Student: The target is a DUF1876 domain-containing protein: MQEKRWHVEVHIDEDDDGRTRATARLQTADDTRVSGTGVARLHPGDSDVPEIGDEIAASRALSDLAHNLLECAAGDIEALTRKPVRLDH

The starting binder is a nanobody, numbered sequentially along its chain: QVQLQESGGGLVQAGGSLRLSCAASGSTFNIIAMGWYRQAPGKEREFVAAISLFGFTKYADSVKGRFTISRDNAKNTVYLQMNSLKPEDTAVYYCAVLRVGRGRRIYWGQGTQVTVSS

Predicted complex (target, then binder):
Amino acid sequence: MQEKRWHVEVHIDEDDDGRTRATARLQTADDTRVSGTGVARLHPGDSDVPEIGDEIAASRALSDLAHNLLECAAGDIEALTRKPVRLDH
Amino acid sequence: QVQLQESGGGLVQAGGSLRLSCAASGSTFNIIAMGWYRQAPGKEREFVAAISLFGFTKYADSVKGRFTISRDNAKNTVYLQMNSLKPEDTAVYYCAVLRVGRGRRIYWGQGTQVTVSS
């Protein structure tokens, strides 16, 4: 049995629109680079709703990362093995 | 946005070898597959070889055993080692990269000419 450790870094910031944006990045020792992004909107002004934008944006970024990692694992070279020049997609 | 820079094409005698390189730059996260296509004059562009992020490979039957695809994930670069070249391998060779994360998208290089003379 062999143990592997991976690290995911989540960067969170607020843009000029008041949205919270998170980016989750996985880069392994063999230089696998997979990332995900998530956004949460904050309502300025008149709401008593607590700000949970960081948690929502980070959650969405981690979910997106998981999906993209699964696509990498699925052996998805089939898109490159098709005849793309004659199909306009 | 991904930019692709191909190199290594040229003129070679039948039976010779060439190595093509294609470096990806720009938004290089989520590149899950890289590959090569070729197009000879008057023919449709055809698949040559592809390699996944985790090293799965596939080759067109016409090049299997003669061509080897590899990638260097640290450099975001794919290579095509072409041995035992034949005049019918003459074509423009295009690098292709599959990226995911904001929809699936294939990026294409500008192509590099390979000419195999008898």

How does it sit?

Tutor: Every structure and outcome here is computed, with no measurement behind it. In CDR1, F29 lies on target strand residues R25, R33, V34 and S35, while N30 hydrogen-bonds to target R33 and S35. CDR2's L53 and F54 cover the target helix at C72. Binder Y37, F47, L98 and I106 gather around target L80, and CDR3's R104 forms a salt bridge with target E71.

Student: What do the swaps L53I, F54I, F56L and I106W do?

Tutor: The modelled interface improves, and this mutant becomes the parent. I53 keeps target C72 and adds T32, I54 trades target C72 for G75 while keeping A73, and L56 stays peripheral. The larger W106 covers target A79 as well as L80, and binder K58 gains a salt bridge to target E78. Broader nonpolar packing may help, but no single swap can take the credit.

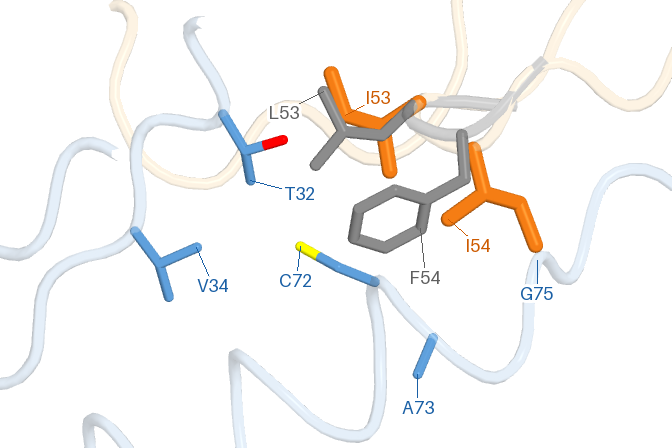
F54I and L53I near target T32, C72, A73 and G75, with old side chains gray, new ones orange and target residues blue. Each close-up shows one of several predicted models, with close polar atoms joined by dashes; the discussion ignores those that don't recur across predictions.

Student: What about I51V, I54S, G101D and R104M?

Tutor: The modelled interface deteriorates sharply, leaving no reliable pose. Methionine cannot replace R104's salt bridges to target E71 and D76, and serine offers less surface than I54 for target A73 and G75. D101 also brings negative charge toward an acidic region. Any of these could contribute.

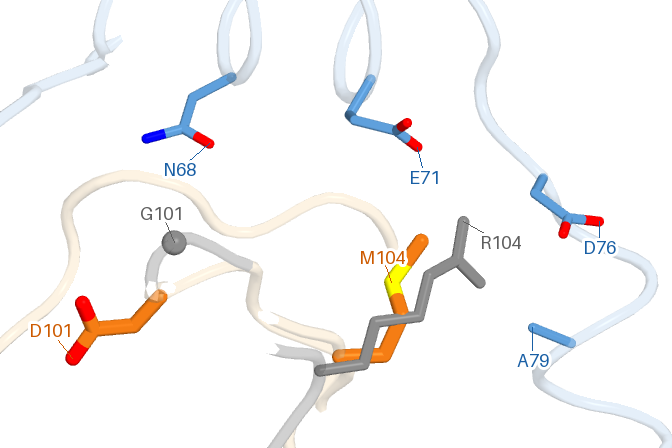
R104M and G101D with target N68, E71 and D76.

Student: And F29S, I53L, I54F and W106I?

Tutor: With these, the modelled interface deteriorates, and the binder's placement becomes uncertain. Serine removes the ring that lies across the target strands at R25 and R33 to S35. That is a plausible cost, though it is mixed with the return of starting residues at 53, 54 and 106.

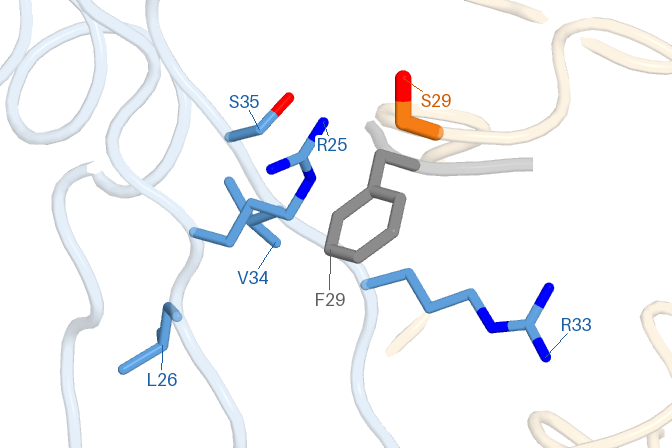
F29S beside target R25, R33, V34 and S35.

Student: What happens with W106I alone?

Tutor: It makes the modelled interface deteriorate greatly. W106 rests on target A79 and L80, and with isoleucine no dependable pose emerges. This parent seems to rely on the broad indole ring there, even though the starting design sits on the target with isoleucine.

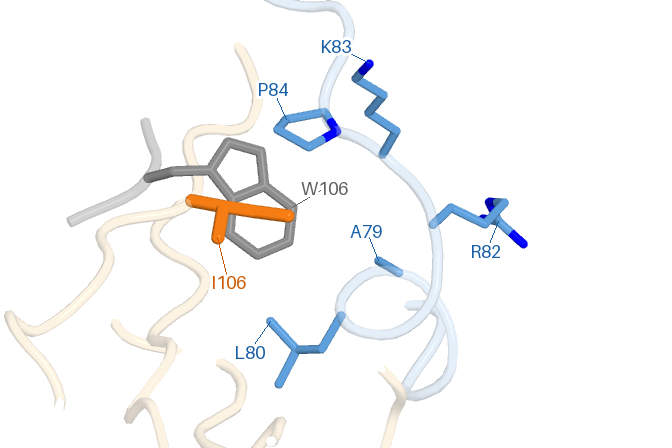
W106I near target A79, L80 and P84.

Student: How does N30D fare?

Tutor: The modelled interface deteriorates severely, with no trustworthy placement. N30 pairs backbone to backbone with target R33, hydrogen-bonds to S35 and lies against V34 and N68. Aspartate has nearly the same shape, but it is charged and its side chain cannot donate a hydrogen bond. The site probably needs the neutral amide.

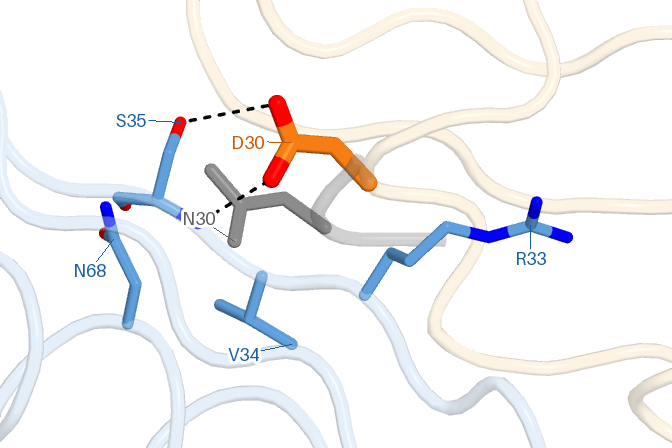
N30D among target R33, V34, S35 and N68.

Student: Suppose the swaps are T28N, I54V, L56A and G101R.

Tutor: Then the modelled interface deteriorates. N28 gains a hydrogen bond to target R33, but V54 only grazes the helix that I54 rests on, and binder N73 loses target D31. A56 and R101 make little contact. Thinner packing may outweigh the new bond.

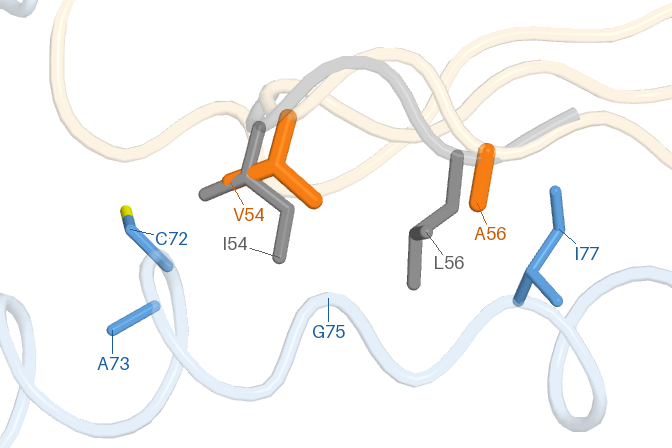
I54V and L56A with target C72, A73, G75 and I77.

Student: What comes of I51T, S52N, L56F and L98T?

Tutor: This mutant's modelled interface deteriorates, and its pose is unresolved. In the parent, these residues only brush target G75, I77 or A79, so their contacts do not explain the result.

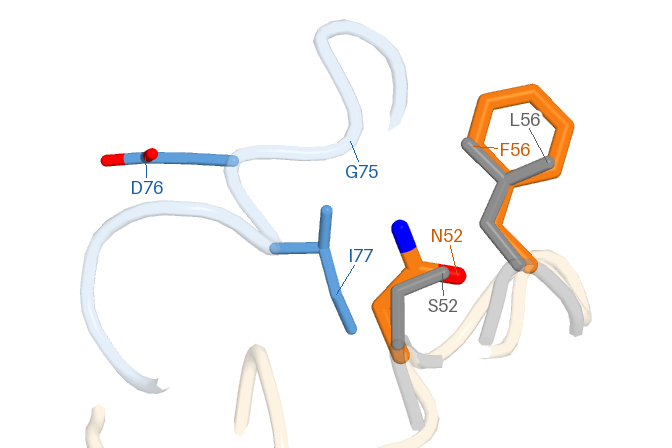
S52N and L56F near target G75, D76 and I77.

Student: And S52R by itself?

Tutor: The modelled interface holds about level, so the parent stays. Where serine hardly reaches the target, arginine hydrogen-bonds to the backbone of target C72 and G75 and lies against I77. Other backbone bonds appear, but binder A50 loses target I77 and binder R104 loses its salt bridge to target D76. Gains and losses appear to cancel.

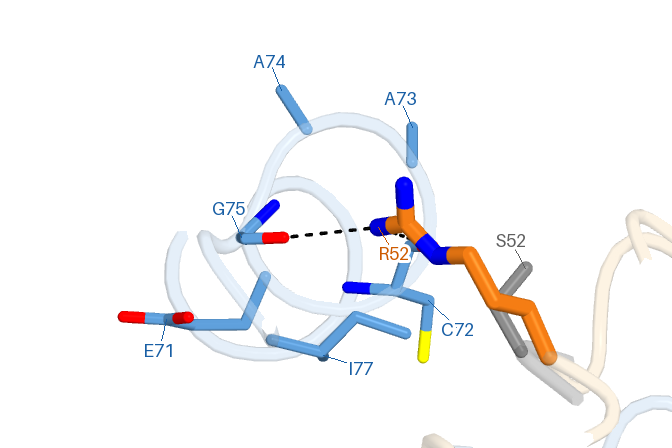
S52R beside target C72, G75 and I77.

Student: What do T28E, G35N, I54Y and L98G give?

Tutor: A modelled interface that deteriorates steeply, with no settled pose. Only I54 has substantial contact beforehand, with target A73 and G75. Tyrosine may fit poorly there, or exchanging glycines at 35 and 98 may disturb the binder's own shape. The causes cannot be separated.

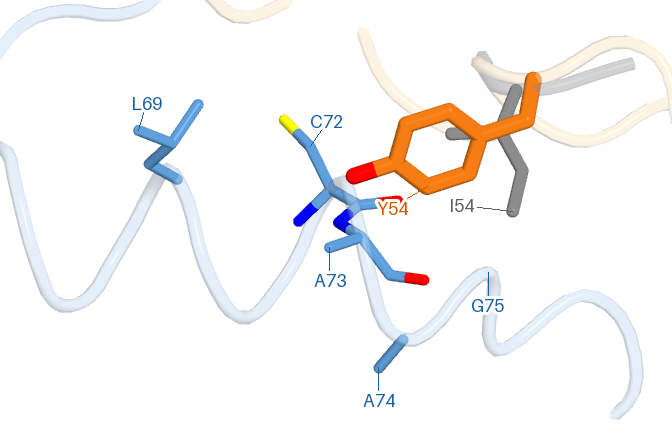
I54Y laid onto the parent's pose, near target C72, A73 and G75.

Student: What does F29W do?

Tutor: The modelled interface improves, and W29 is carried forward in the new parent. It touches the same target residues as phenylalanine: R25, R33, V34 and S35. The larger ring presumably covers that surface more fully, and arginine side chains make good partners for an aromatic face. As a lone swap, it earns the credit.

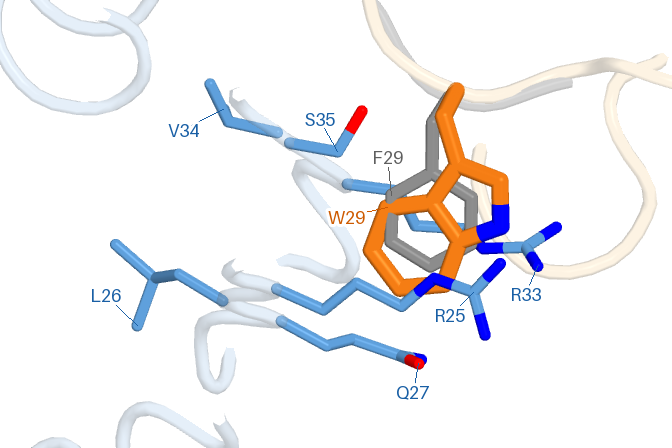
F29W against target R25, R33, V34 and S35.

Student: How about W29Y, I54L, A96V and G101P?

Tutor: Here the modelled interface deteriorates greatly. Y29 keeps the same target partners with a smaller ring, L54 loses target G75, and P101 gives up glycine's faint contacts. V96 gains target L80, which does not compensate. Reduced coverage or a proline-stiffened CDR3 might be responsible.

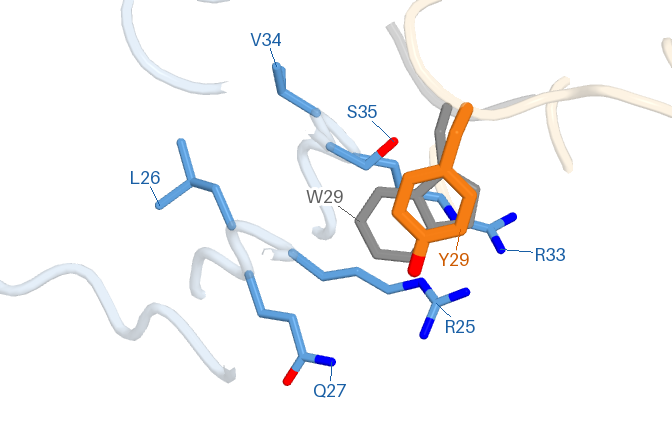
W29Y with target R25, R33, V34 and S35.

Student: And W29F, I53L, I54F and W106I?

Tutor: The modelled interface deteriorates heavily. This mutant is the starting design with only F56L retained. F29 loses target V34, I106 keeps target L80 but loses A79 and P84, and binder N30 packs less against target S35. F54 does reach target W6, T32, L69 and C72, so finding more neighbors at one position is no assurance of a better whole.

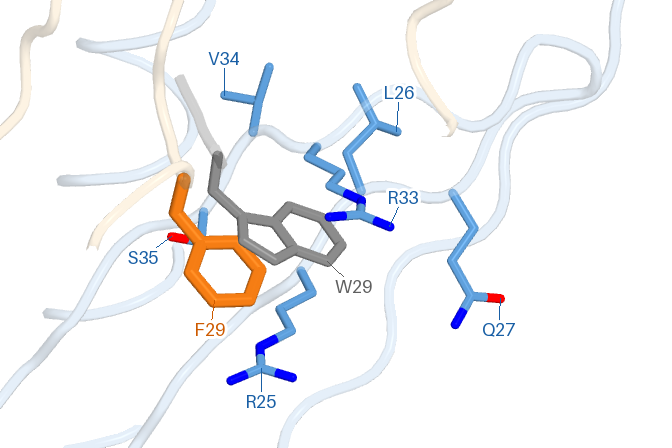
W29F beside target R25, R33, V34 and S35.

Student: What is the effect of G35F?

Tutor: The modelled interface deteriorates by a wide margin. F35 presses on target L80, which glycine only skims, but binder Y37 loses its hydrogen bond to that residue's backbone. Binder A33 also loses target L80, and binder I32 loses target E71. The ring probably acts as a wedge, filling room the helix needs.

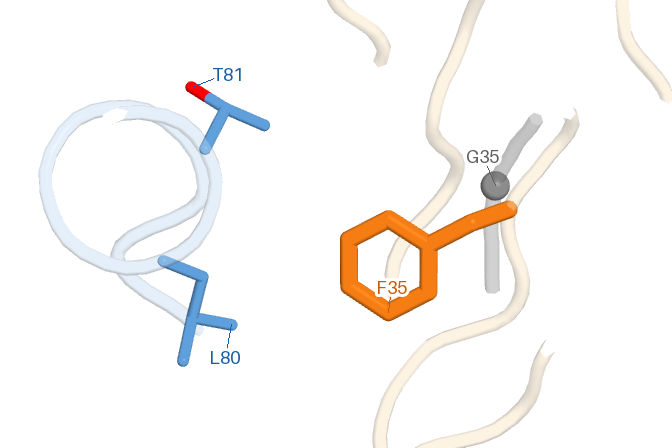
G35F next to target L80 and T81.

Student: What about S52G, V100R, G101N and R104H?

Tutor: Together they make the modelled interface deteriorate sharply, and no credible pose remains. In the parent, S52 meets target G75, V100 lies on target N68 and E71, and R104 pairs with target E71 and D76. Histidine is shorter and mostly neutral, so it likely forfeits those salt bridges. An arginine at 100 does not rescue the mutant.

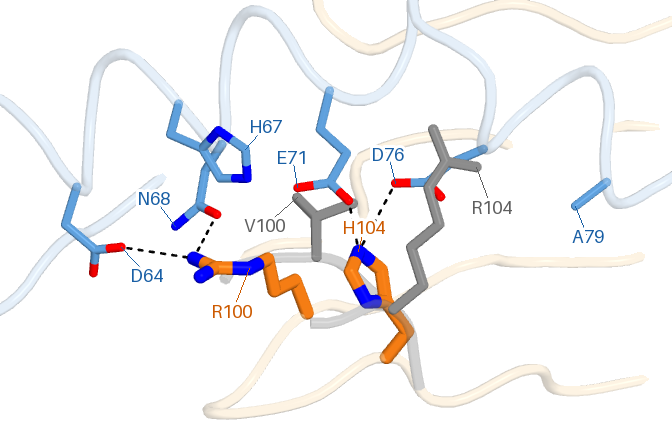
V100R and R104H near target N68, E71 and D76.

Student: How do N30D, S52D, L56P and G101K fare?

Tutor: The modelled interface deteriorates drastically, with the binder's position in doubt. N30D again alters the amide beside target S35 and could suffice, given its effect alone in an earlier parent. That leaves little to conclude about the other swaps.

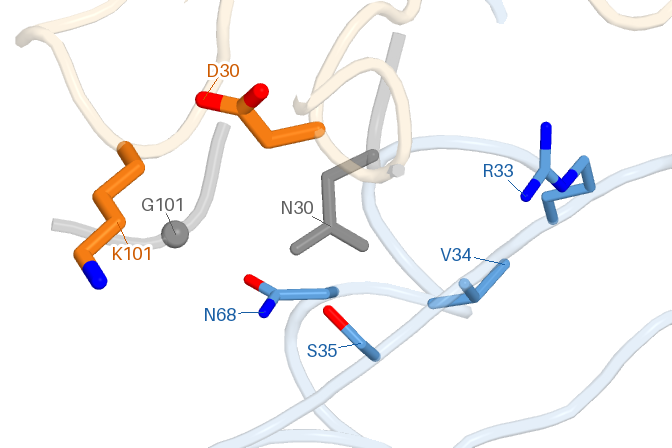
N30D and G101K laid onto the parent's pose, with target R33, V34, S35 and N68.

Student: What comes of A33G, I53L, I54H and W106I?

Tutor: The modelled interface improves greatly, making this mutant the parent. H54 keeps target A73 and adds a hydrogen bond to the backbone of C72, which isoleucine's side chain cannot make. L53 holds target C72, G33 eases off target L80, and I106 covers target A79 and L80. Binder W29, Y37 and R45 gain packing against target Q27, L80 and P84, respectively.

Student: How does that square with W106I alone?

Tutor: Its effect evidently depends on the surrounding residues. Removing the methyl at binder 33 may let the helix settle so that isoleucine suffices, or H54 may anchor it differently. Neither idea is tested by a lone swap.

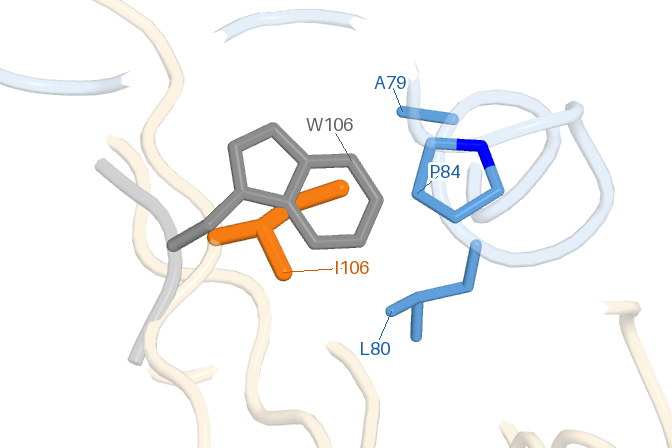
W106I with target A79, L80 and P84.

Student: And I51L, G101V, R102Y and I106L?

Tutor: The modelled interface deteriorates a great deal. Y102 lacks arginine's hydrogen bond to target T37, and L106 keeps target L80 but loses A79. Positions 51 and 101 offer little contact either way. CDR1 also loses contacts with target Q27, R33 and N68, suggesting that the disturbance spreads beyond the swapped sites.

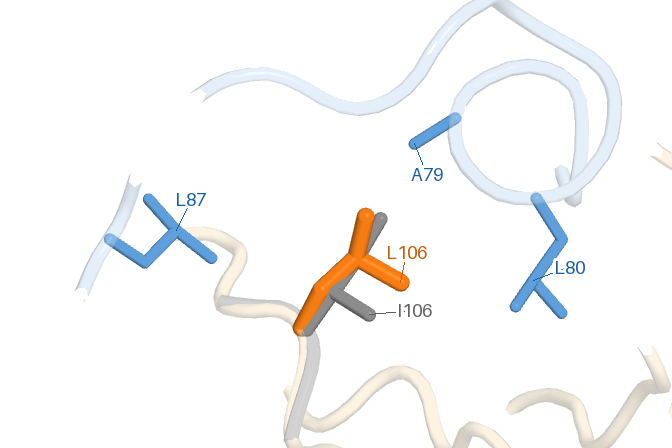
I106L near target A79, L80 and L87.

Student: What do W29M, N30D, L53I and G101L do?

Tutor: Their modelled interface deteriorates severely, without a convincing pose. Flexible methionine replaces the flat ring spanning the target strands, while aspartate replaces the amide at target S35. Weakening both CDR1 anchors is the likeliest cause, though the other swaps may contribute.

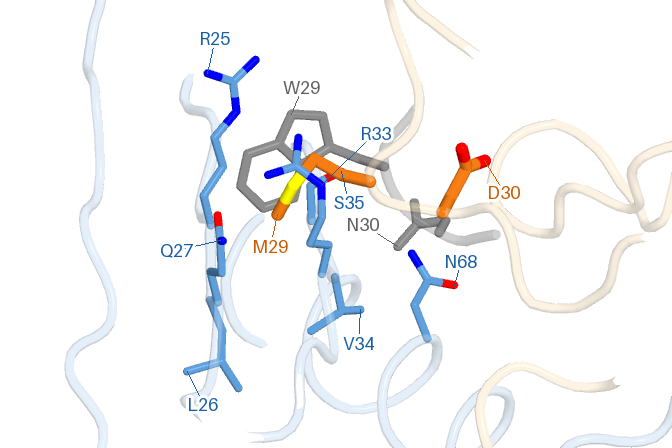
W29M and N30D laid onto the parent's pose, near target R25, Q27, R33 and S35.

Student: What about I31Y, L56F, L98F and G101Y?

Tutor: The modelled interface deteriorates steeply, and the binder cannot be placed with confidence. L98 sits against target A79 and L80 in the parent, while the other positions touch only lightly. The added rings may crowd the interface or reshape the loops, but the contacts cannot say which.

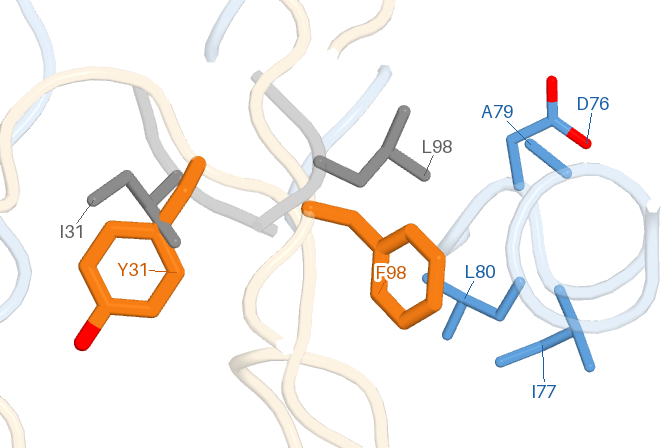
L98F and I31Y with target D76, I77, A79 and L80.

Student: Which design is best overall?

Tutor: The parent that carries F29W, A33G, F54H and F56L relative to the start: QVQLQESGGGLVQAGGSLRLSCAASGSTWNIIGMGWYRQAPGKEREFVAAISLHGLTKYADSVKGRFTISRDNAKNTVYLQMNSLKPEDTAVYYCAVLRVGRGRRIYWGQGTQVTVSS

Its modelled interface improves greatly on the starting one and is predicted with confidence. Positions 53 and 106 are back to their original residues.

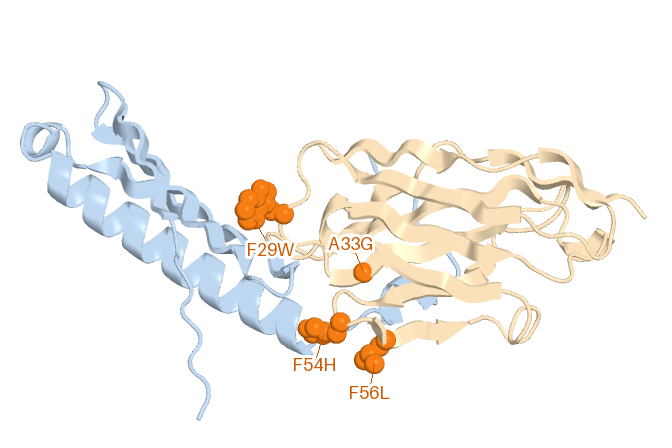
The whole final complex, with the target pale blue, the binder pale orange and side chains that differ from the start as orange spheres.

Student: So what does this target want from a binder?

Tutor: On the target strands, the predictions favor a broad aromatic ring at binder 29, preferably tryptophan, and asparagine at 30. Lone swaps support both. Along the helix, they favor an aliphatic residue at 53 and a hydrogen-bonding histidine at 54 near target C72, together with glycine at 33, though that evidence comes from combined swaps.

Around target L80, the favored design keeps binder Y37, F47, L98 and a hydrophobic residue at 106 whose best size depends on its neighbors. It also keeps R104 facing acidic target E71 and D76, and R102 reaching target T37.

The predictions argue against aspartate at binder 30 and a bulky ring at 35. Less directly, they discourage removing those arginines or loading lightly touching loop positions with aromatic rings.